The starting design is a 72-residue minibinder that rests its first and fourth helices against a DUF4440 domain-containing protein from Nonomuraea dietziae. All structures and binding effects here are computed, and none has been measured.

Target sequence, possibly one domain of the protein: MTTPTPEPTPTPTPVSAPPDSPPASTHNLTPADRDADACQAEIVRHHRVIEDWLTGRGTRADLPTFTDAHTPAFTLITPDGEALPLSRVVTMIEPAYGAAPTLTIAIRDVKVVVSAEPFVVATYEEHHGGQNPSVRRATVVFVRDATARHGLRWTHLHETWTKVSSEKPPA

Starting binder: SDSEEDIRRVEKFLAVYEFIMRQNGKPIDRAFEELVEENIGDAEKLLEKLKEFLVEEGYITEEELELIEAND

Co-folded model of the target and the binder:
């Protein structure tokens, strides 16, 4: 049995705030900065799970890692406007193990647009490489959940195709 | 020729096609539906035709086909 280490109690120095303050130091992250870091980590983590599944570089035992990232009430609006509950998303993804062996997924431009209790809302770009490259933009609603690896659980996702993906080269 | 393994492989390649079409925002081809209907009841032949269709139509490459089969 170990005694917990006492939490340090810093004494703030009475210093006037500088004019034109530069961005906050890394030692004093705001709640919004912490949410931005968590969203970045969770969105990247989840898409690595998806990529490993679709390429077959994971294992079939990893399906709960995908499924458990979501609340039971999770809903998806696909880029084609189809509304799906979680059960339908799982039914679609399960047989697609290894269906796209050369697929890459890169996440770009993650932005927090709402940072509140109990929700965080973010947007990001999802860039697919491989035989049919494309880009979609997404808005995600997270529920805060301390049991999730990054404290965020997916409860709604809305995706759209981008105009970049509609300008395909010939051949 | 309708072994459980052949049936399972057919189901996998049906799911591969359907996933690719969803991933690219495309509806299911009539030609694909006809291919399945014409070969239902002969899983070995359907499997051969599915693999041929996916490669010839450019939905997957030969390298991708080999990788999909290796993860079987």
């Amino acid at each position: 049995m170990t005694t917990p280490t006492p939490e340090p109690t810093p004494t703030p120095t009475p210093v006037s705030a500088p004019p034109d303050s530069p961005p906050a130091s890394t030692h004093n992250l705001t709640p919004a900065d912490r949410d931005a870091d968590a969203c970045q980590a969770e969105i990247v983590r989840h898409h690595r799970v998806i990529e490993d599944w679709l390429t077959g570089r994971g294992t079939r035992a990893d399906l709960p890692t995908f499924t458990d990232a979501h609340t039971p009430a999770f809903t998806l609006i696909t880029p084609d406007g189809e509304a799906l509950p979680l059960s339908r998303v799982v039914t679609m993804i399960e047989p697609a193990y290894g269906a796209a062996p050369t697929l890459t997924i890169a996440i770009r431009d993650v932005k927090v647009v709402v940072s509140a209790e109990p929700f965080v809302v973010a947007t990001y770009e999802e860039h697919h490489g491989g035989q049919n490259p494309s880009v979609r933009r997404a808005t995600v609603v997270f529920v805060r959940d301390a049991t999730a690896r990054h404290g965020l659980r997916w409860t709604h996702l809305h995706e759209t195709w981008t105009k970049v993906s509609s300008e395909k080269p010939p051949a | 020729s309708d072994s459980e393994e052949d049936i399972r492989r057919v189901e996998k390649f049906l799911a591969v096609y359907e996933f690719i079409m969803r991933q690219n925002g495309k509806p299911i081809d009539r030609a694909f539906e006809e291919l399945v209907e014409e070969n239902i009841g002969d899983a070995e032949k359907l499997l051969e035709k599915l693999k041929e269709f996916l490669v010839e139509e450019g939905y997957i490459t030969e390298e991708e086909l080999e990788l999909i089969e290796a993860n079987d």

On helix 1, A15, V16 and F19 pack against the target's P95, A99, and L54 and A96, respectively. R22 forms a salt bridge with target E82, Q23 hydrogen-bonds to target H128, and N24 lies against target N132. On helix 4, E64, L67 and I68 gather around target P101, and N71 meets target G56. Each candidate is built on and compared with the template, the best design so far. Swap positions always refer to the binder.

The first candidate swaps A to M at position 15 and E to Q at position 64, and it ranks far worse. In the template, A15 fits against target P95 and E64 hydrogen-bonds to target T102. Methionine needs more room and glutamine drops the charge, but the candidate has no reliable pose, so neither explanation can be checked.

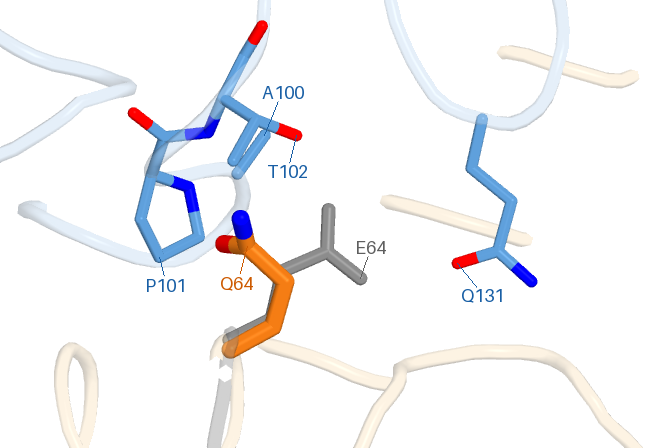
E to Q at position 64, laid onto the earlier design's pose near target P101 and T102, with the old side chain gray, the new one orange and target residues blue. In every panel, a dashed line is a polar contact in that particular model; only those that persist from model to model count as bonds in the text.

With I to L at position 20 and R to Q at position 22, predicted binding is weaker. Both residues at position 20 only graze the target. Q22 still packs on target M92 but gives up arginine's salt bridge to E82, along with a possible repulsion from R88. The lost bridge is a plausible cause, though the swaps are not separated.

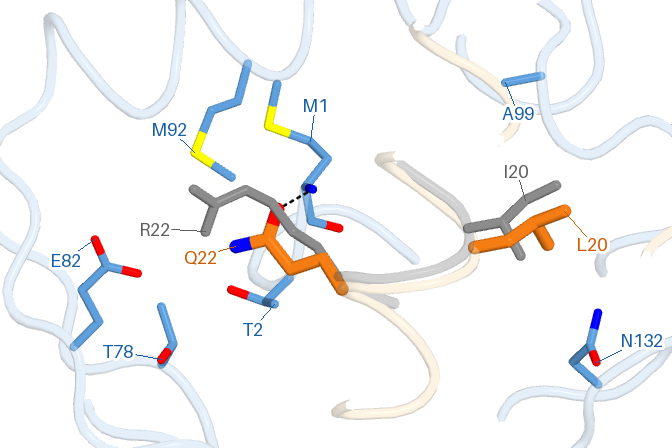
R to Q at position 22 and I to L at position 20, with target E82, M92, A99 and N132.

Swapping V to I at position 16 and N to H at position 24 is computed to be unfavorable. These helix 1 residues lie against target A99 and N132, and both replacements are larger. Crowding is possible, but the modelled placement is too uncertain to show it.

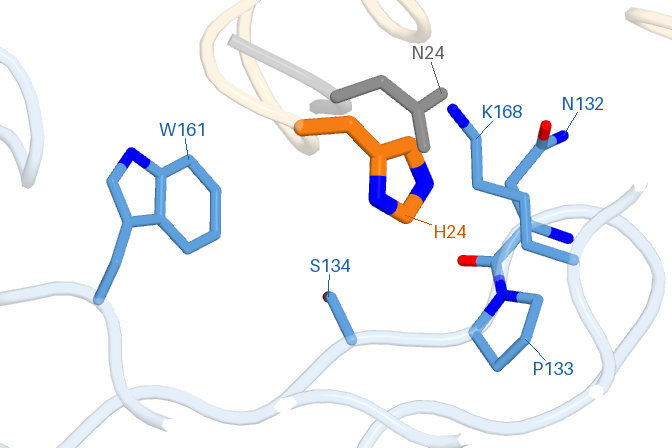
N to H at position 24, near target N132, P133 and S134.

A candidate with A to G at position 15 and I to Y at loop position 60 scores below the template. Glycine removes the methyl group that meets target P95 and tends to destabilize helices, while I60 has no stable target contact to lose. The new binding mode is unresolved.

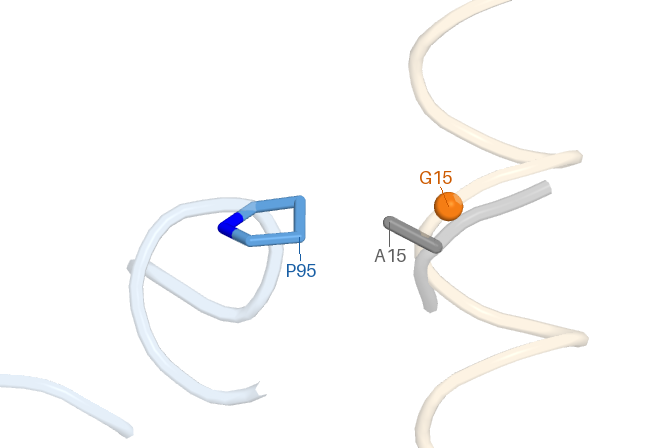
A to G at position 15, beside target P95.

For A to L at position 15 with G to A at position 25, the predicted effect is negative, again without a dependable pose. Leucine adds bulk where alanine already reaches target P95. G25 sits in a loop and only brushes target D80 and W161.

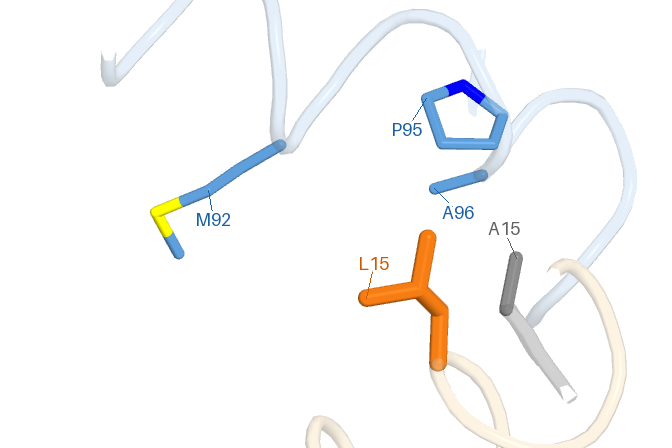
A to L at position 15, with target M92, P95 and A96.

Two loop swaps, G to M at position 25 and I to H at position 60, together rank worse. Neither original residue has much contact with the target, and the candidate cannot be placed with confidence, so the contacts leave this result unexplained.

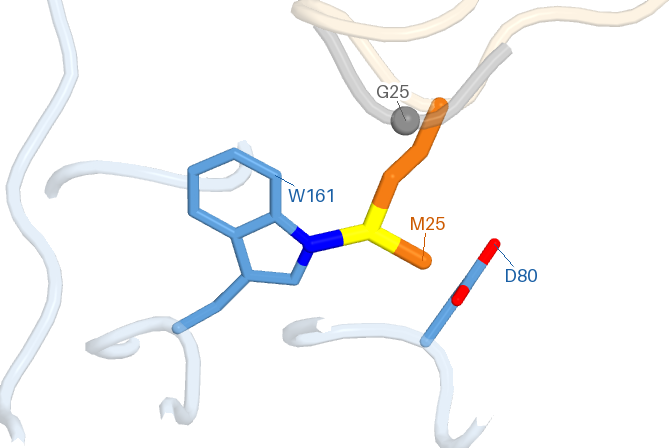
G to M at position 25, near target D80 and W161.

Predicted binding is weaker with A to K at position 15 and F to Y at position 19. The template's residues occupy a nonpolar patch formed by target L54, P95 and A96. A charge and a hydroxyl may both be costly to bury there, although no firm pose confirms this.

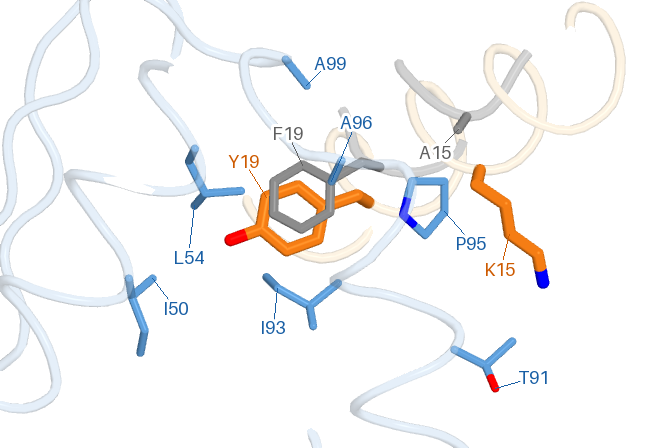
F to Y at position 19 and A to K at position 15, with target L54, P95, A96 and A99.

Combining R to L at position 22 with I to F at position 60 scores far below the template. Leucine cannot replace arginine's salt bridge to target E82, and phenylalanine enlarges a residue with no regular target partner. The pose is uncertain, and either swap could be responsible.

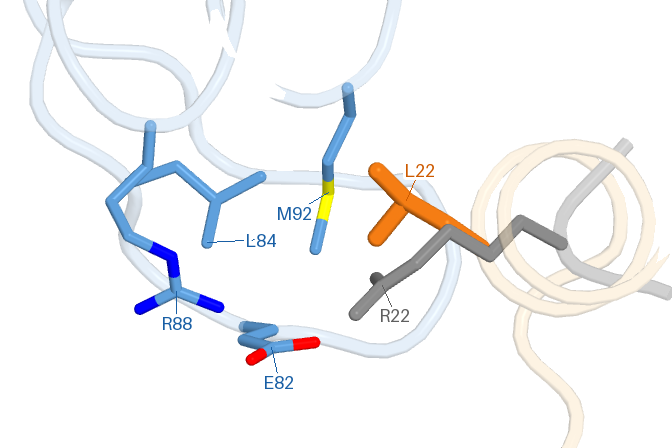
R to L at position 22, with target E82, R88 and M92.

The candidate with F to Y at position 13 and I to Y at position 20 ranks far better. Position 13 has no lasting target contact before or after. Y20 packs on target N132, whereas isoleucine only skimmed A99. Elsewhere, F19 moves from target L54 to L103, and K12 no longer sits near the like charge of target R60. Helix 1 seems to settle differently, though neither swap can be credited alone. Both carry forward into the new template.

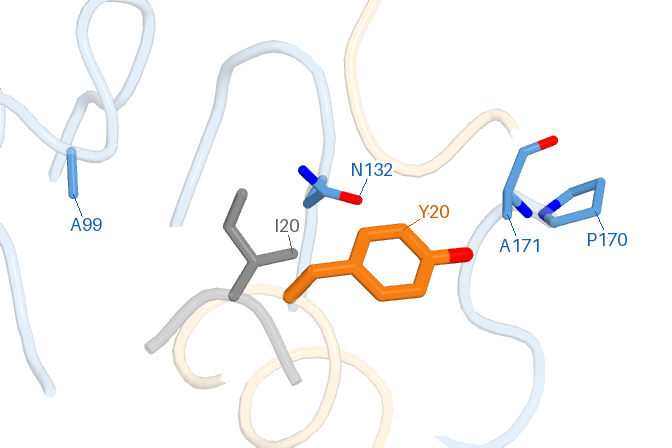
I to Y at position 20, with target A99 and N132.

Swapping V to F at position 16 and I to N at position 68 has a strongly negative predicted effect. V16 and I68 make nonpolar contacts with target A99 and P101. The ring may be too large for the first site and the amide too polar for the second, but no clear pose emerges.

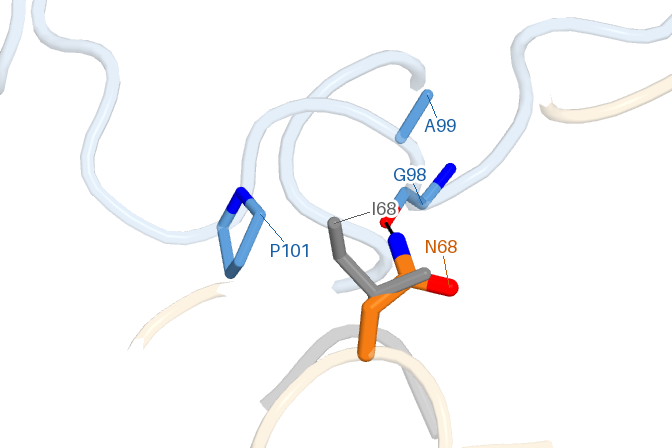
I to N at position 68, near target G98, A99 and P101.

With V to E at position 16 and E to I at position 64, predicted binding is much weaker. Glutamate brings a charge to the spot facing target A99, and isoleucine cannot make E64's side-chain hydrogen bond to target T102. Either might matter, as the candidate's placement is unreliable.

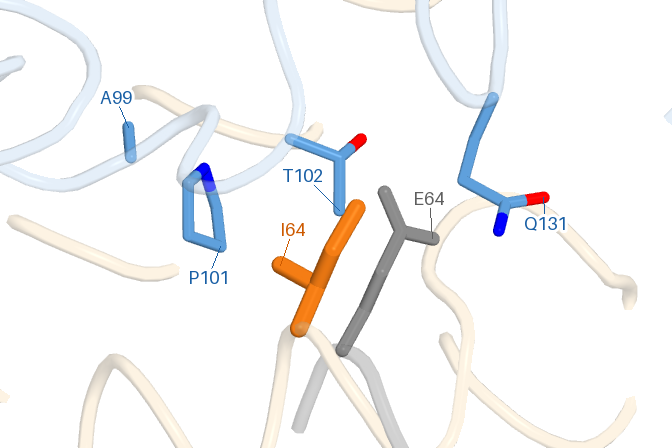
E to I at position 64, laid onto the earlier design's pose near target P101, T102 and Q131.

On its own, F to L at position 19 scores below the template. Phenylalanine packs on target A100 and L103, while leucine makes only glancing contacts. Hydrogen bonds from Q23 to target R136 and from N24 to target N132 disappear, and K12 returns to the vicinity of target R60. The ring probably helps hold the whole helix in place.

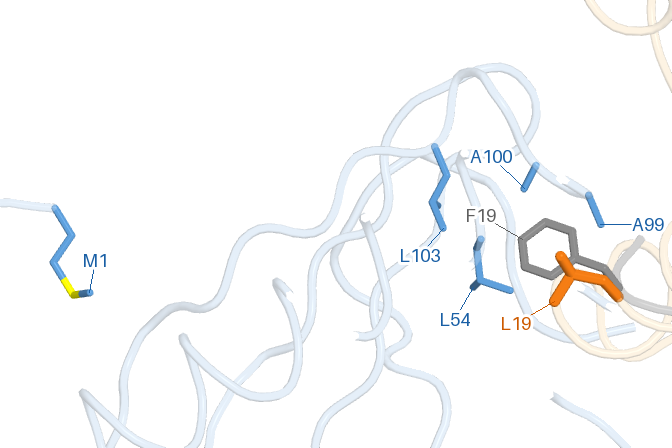
F to L at position 19, with target L54, A99, A100 and L103.

The single swap G to R at position 25 is computed to be highly favorable. Where glycine scarcely reached the target, arginine packs on W161. R22 joins it there, leaving target E82 and M92, while K12 gains contact with target A99 and Y20 loosens from target N132. Arginine's long chain and flat, charged tip suit a tryptophan ring, which may explain why the gain outweighs a lost salt bridge. This candidate becomes the template.

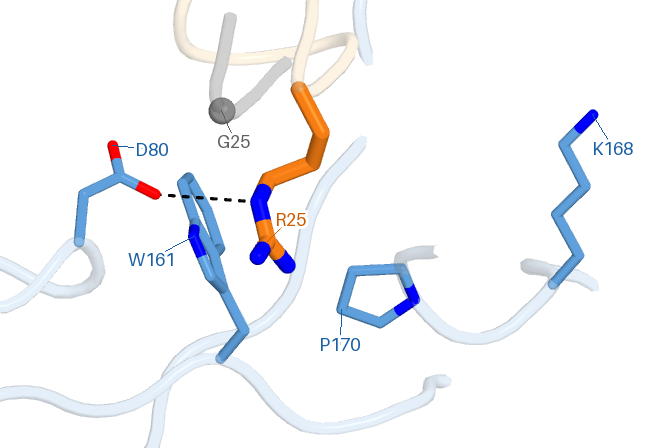
G to R at position 25, with target D80 and W161.

Changing N to R at position 24 ranks far worse. Both side chains hydrogen-bond to target N132, but the surrounding contacts shift. R22 leaves target W161, K12 leaves A99, and Q23 stops packing on N132. New packing by A15 and Y20 apparently fails to compensate, suggesting that the longer residue keeps the bond at the expense of its neighbors.

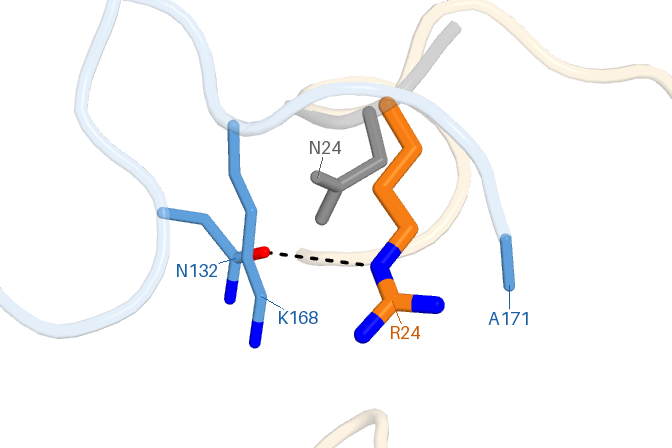
N to R at position 24, near target N132 and K168.

Swapping Y to F at position 20 ranks about the same as the template. Either ring makes only light contact with target N132, so the hydroxyl appears to add little. The template keeps its tyrosine.

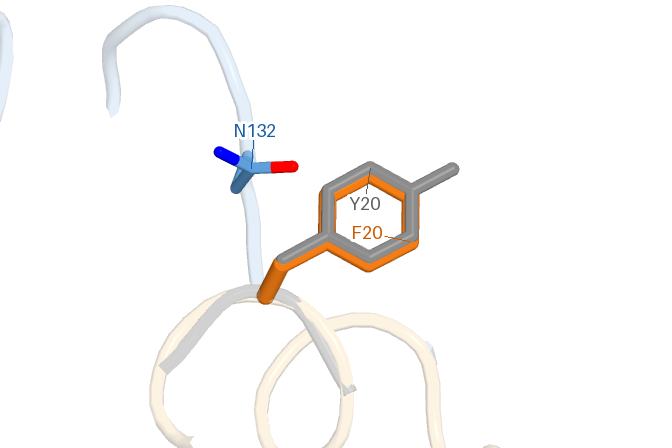
Y to F at position 20, beside target N132.

The best design overall carries F to Y at position 13, I to Y at position 20 and G to R at position 25. It ranks far better than the start, and its interface is predicted with confidence.

Final binder: SDSEEDIRRVEKYLAVYEFYMRQNRKPIDRAFEELVEENIGDAEKLLEKLKEFLVEEGYITEEELELIEAND

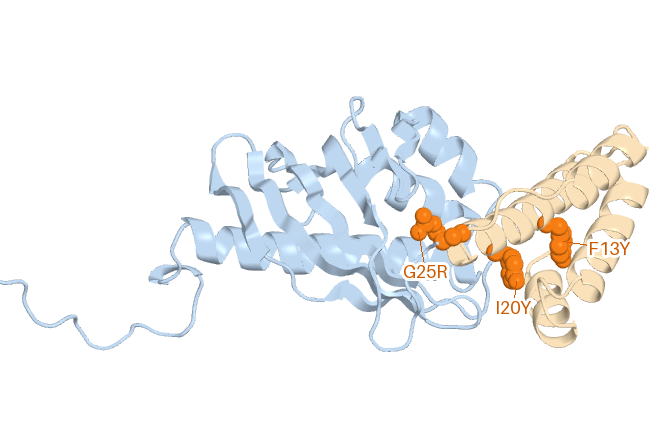
The whole final complex, with the target pale blue, the binder pale orange and side chains that differ from the start as orange spheres.

Against this target, the predictions favor a helix that presents nonpolar side chains to the stretch from A96 to L103: small A15 and V16, and aromatic F19. Further along, they favor polar amides, with Q23 hydrogen-bonding to target H128, S134, R136 and the N132 backbone, and N24 to N132. R22 and R25 cover target W161, and position 20 accepts tyrosine or phenylalanine. On helix 4, the favored design keeps hydrophobic L67 and I68 on target P101, E64 against Q131, and N71 against G56.

The clearest swaps to avoid are leucine at position 19 and arginine at position 24. The predictions also lean against bulk or charge at positions 15 and 16, glycine at 15, and replacing R22, E64 or I68, though that evidence comes only from paired swaps.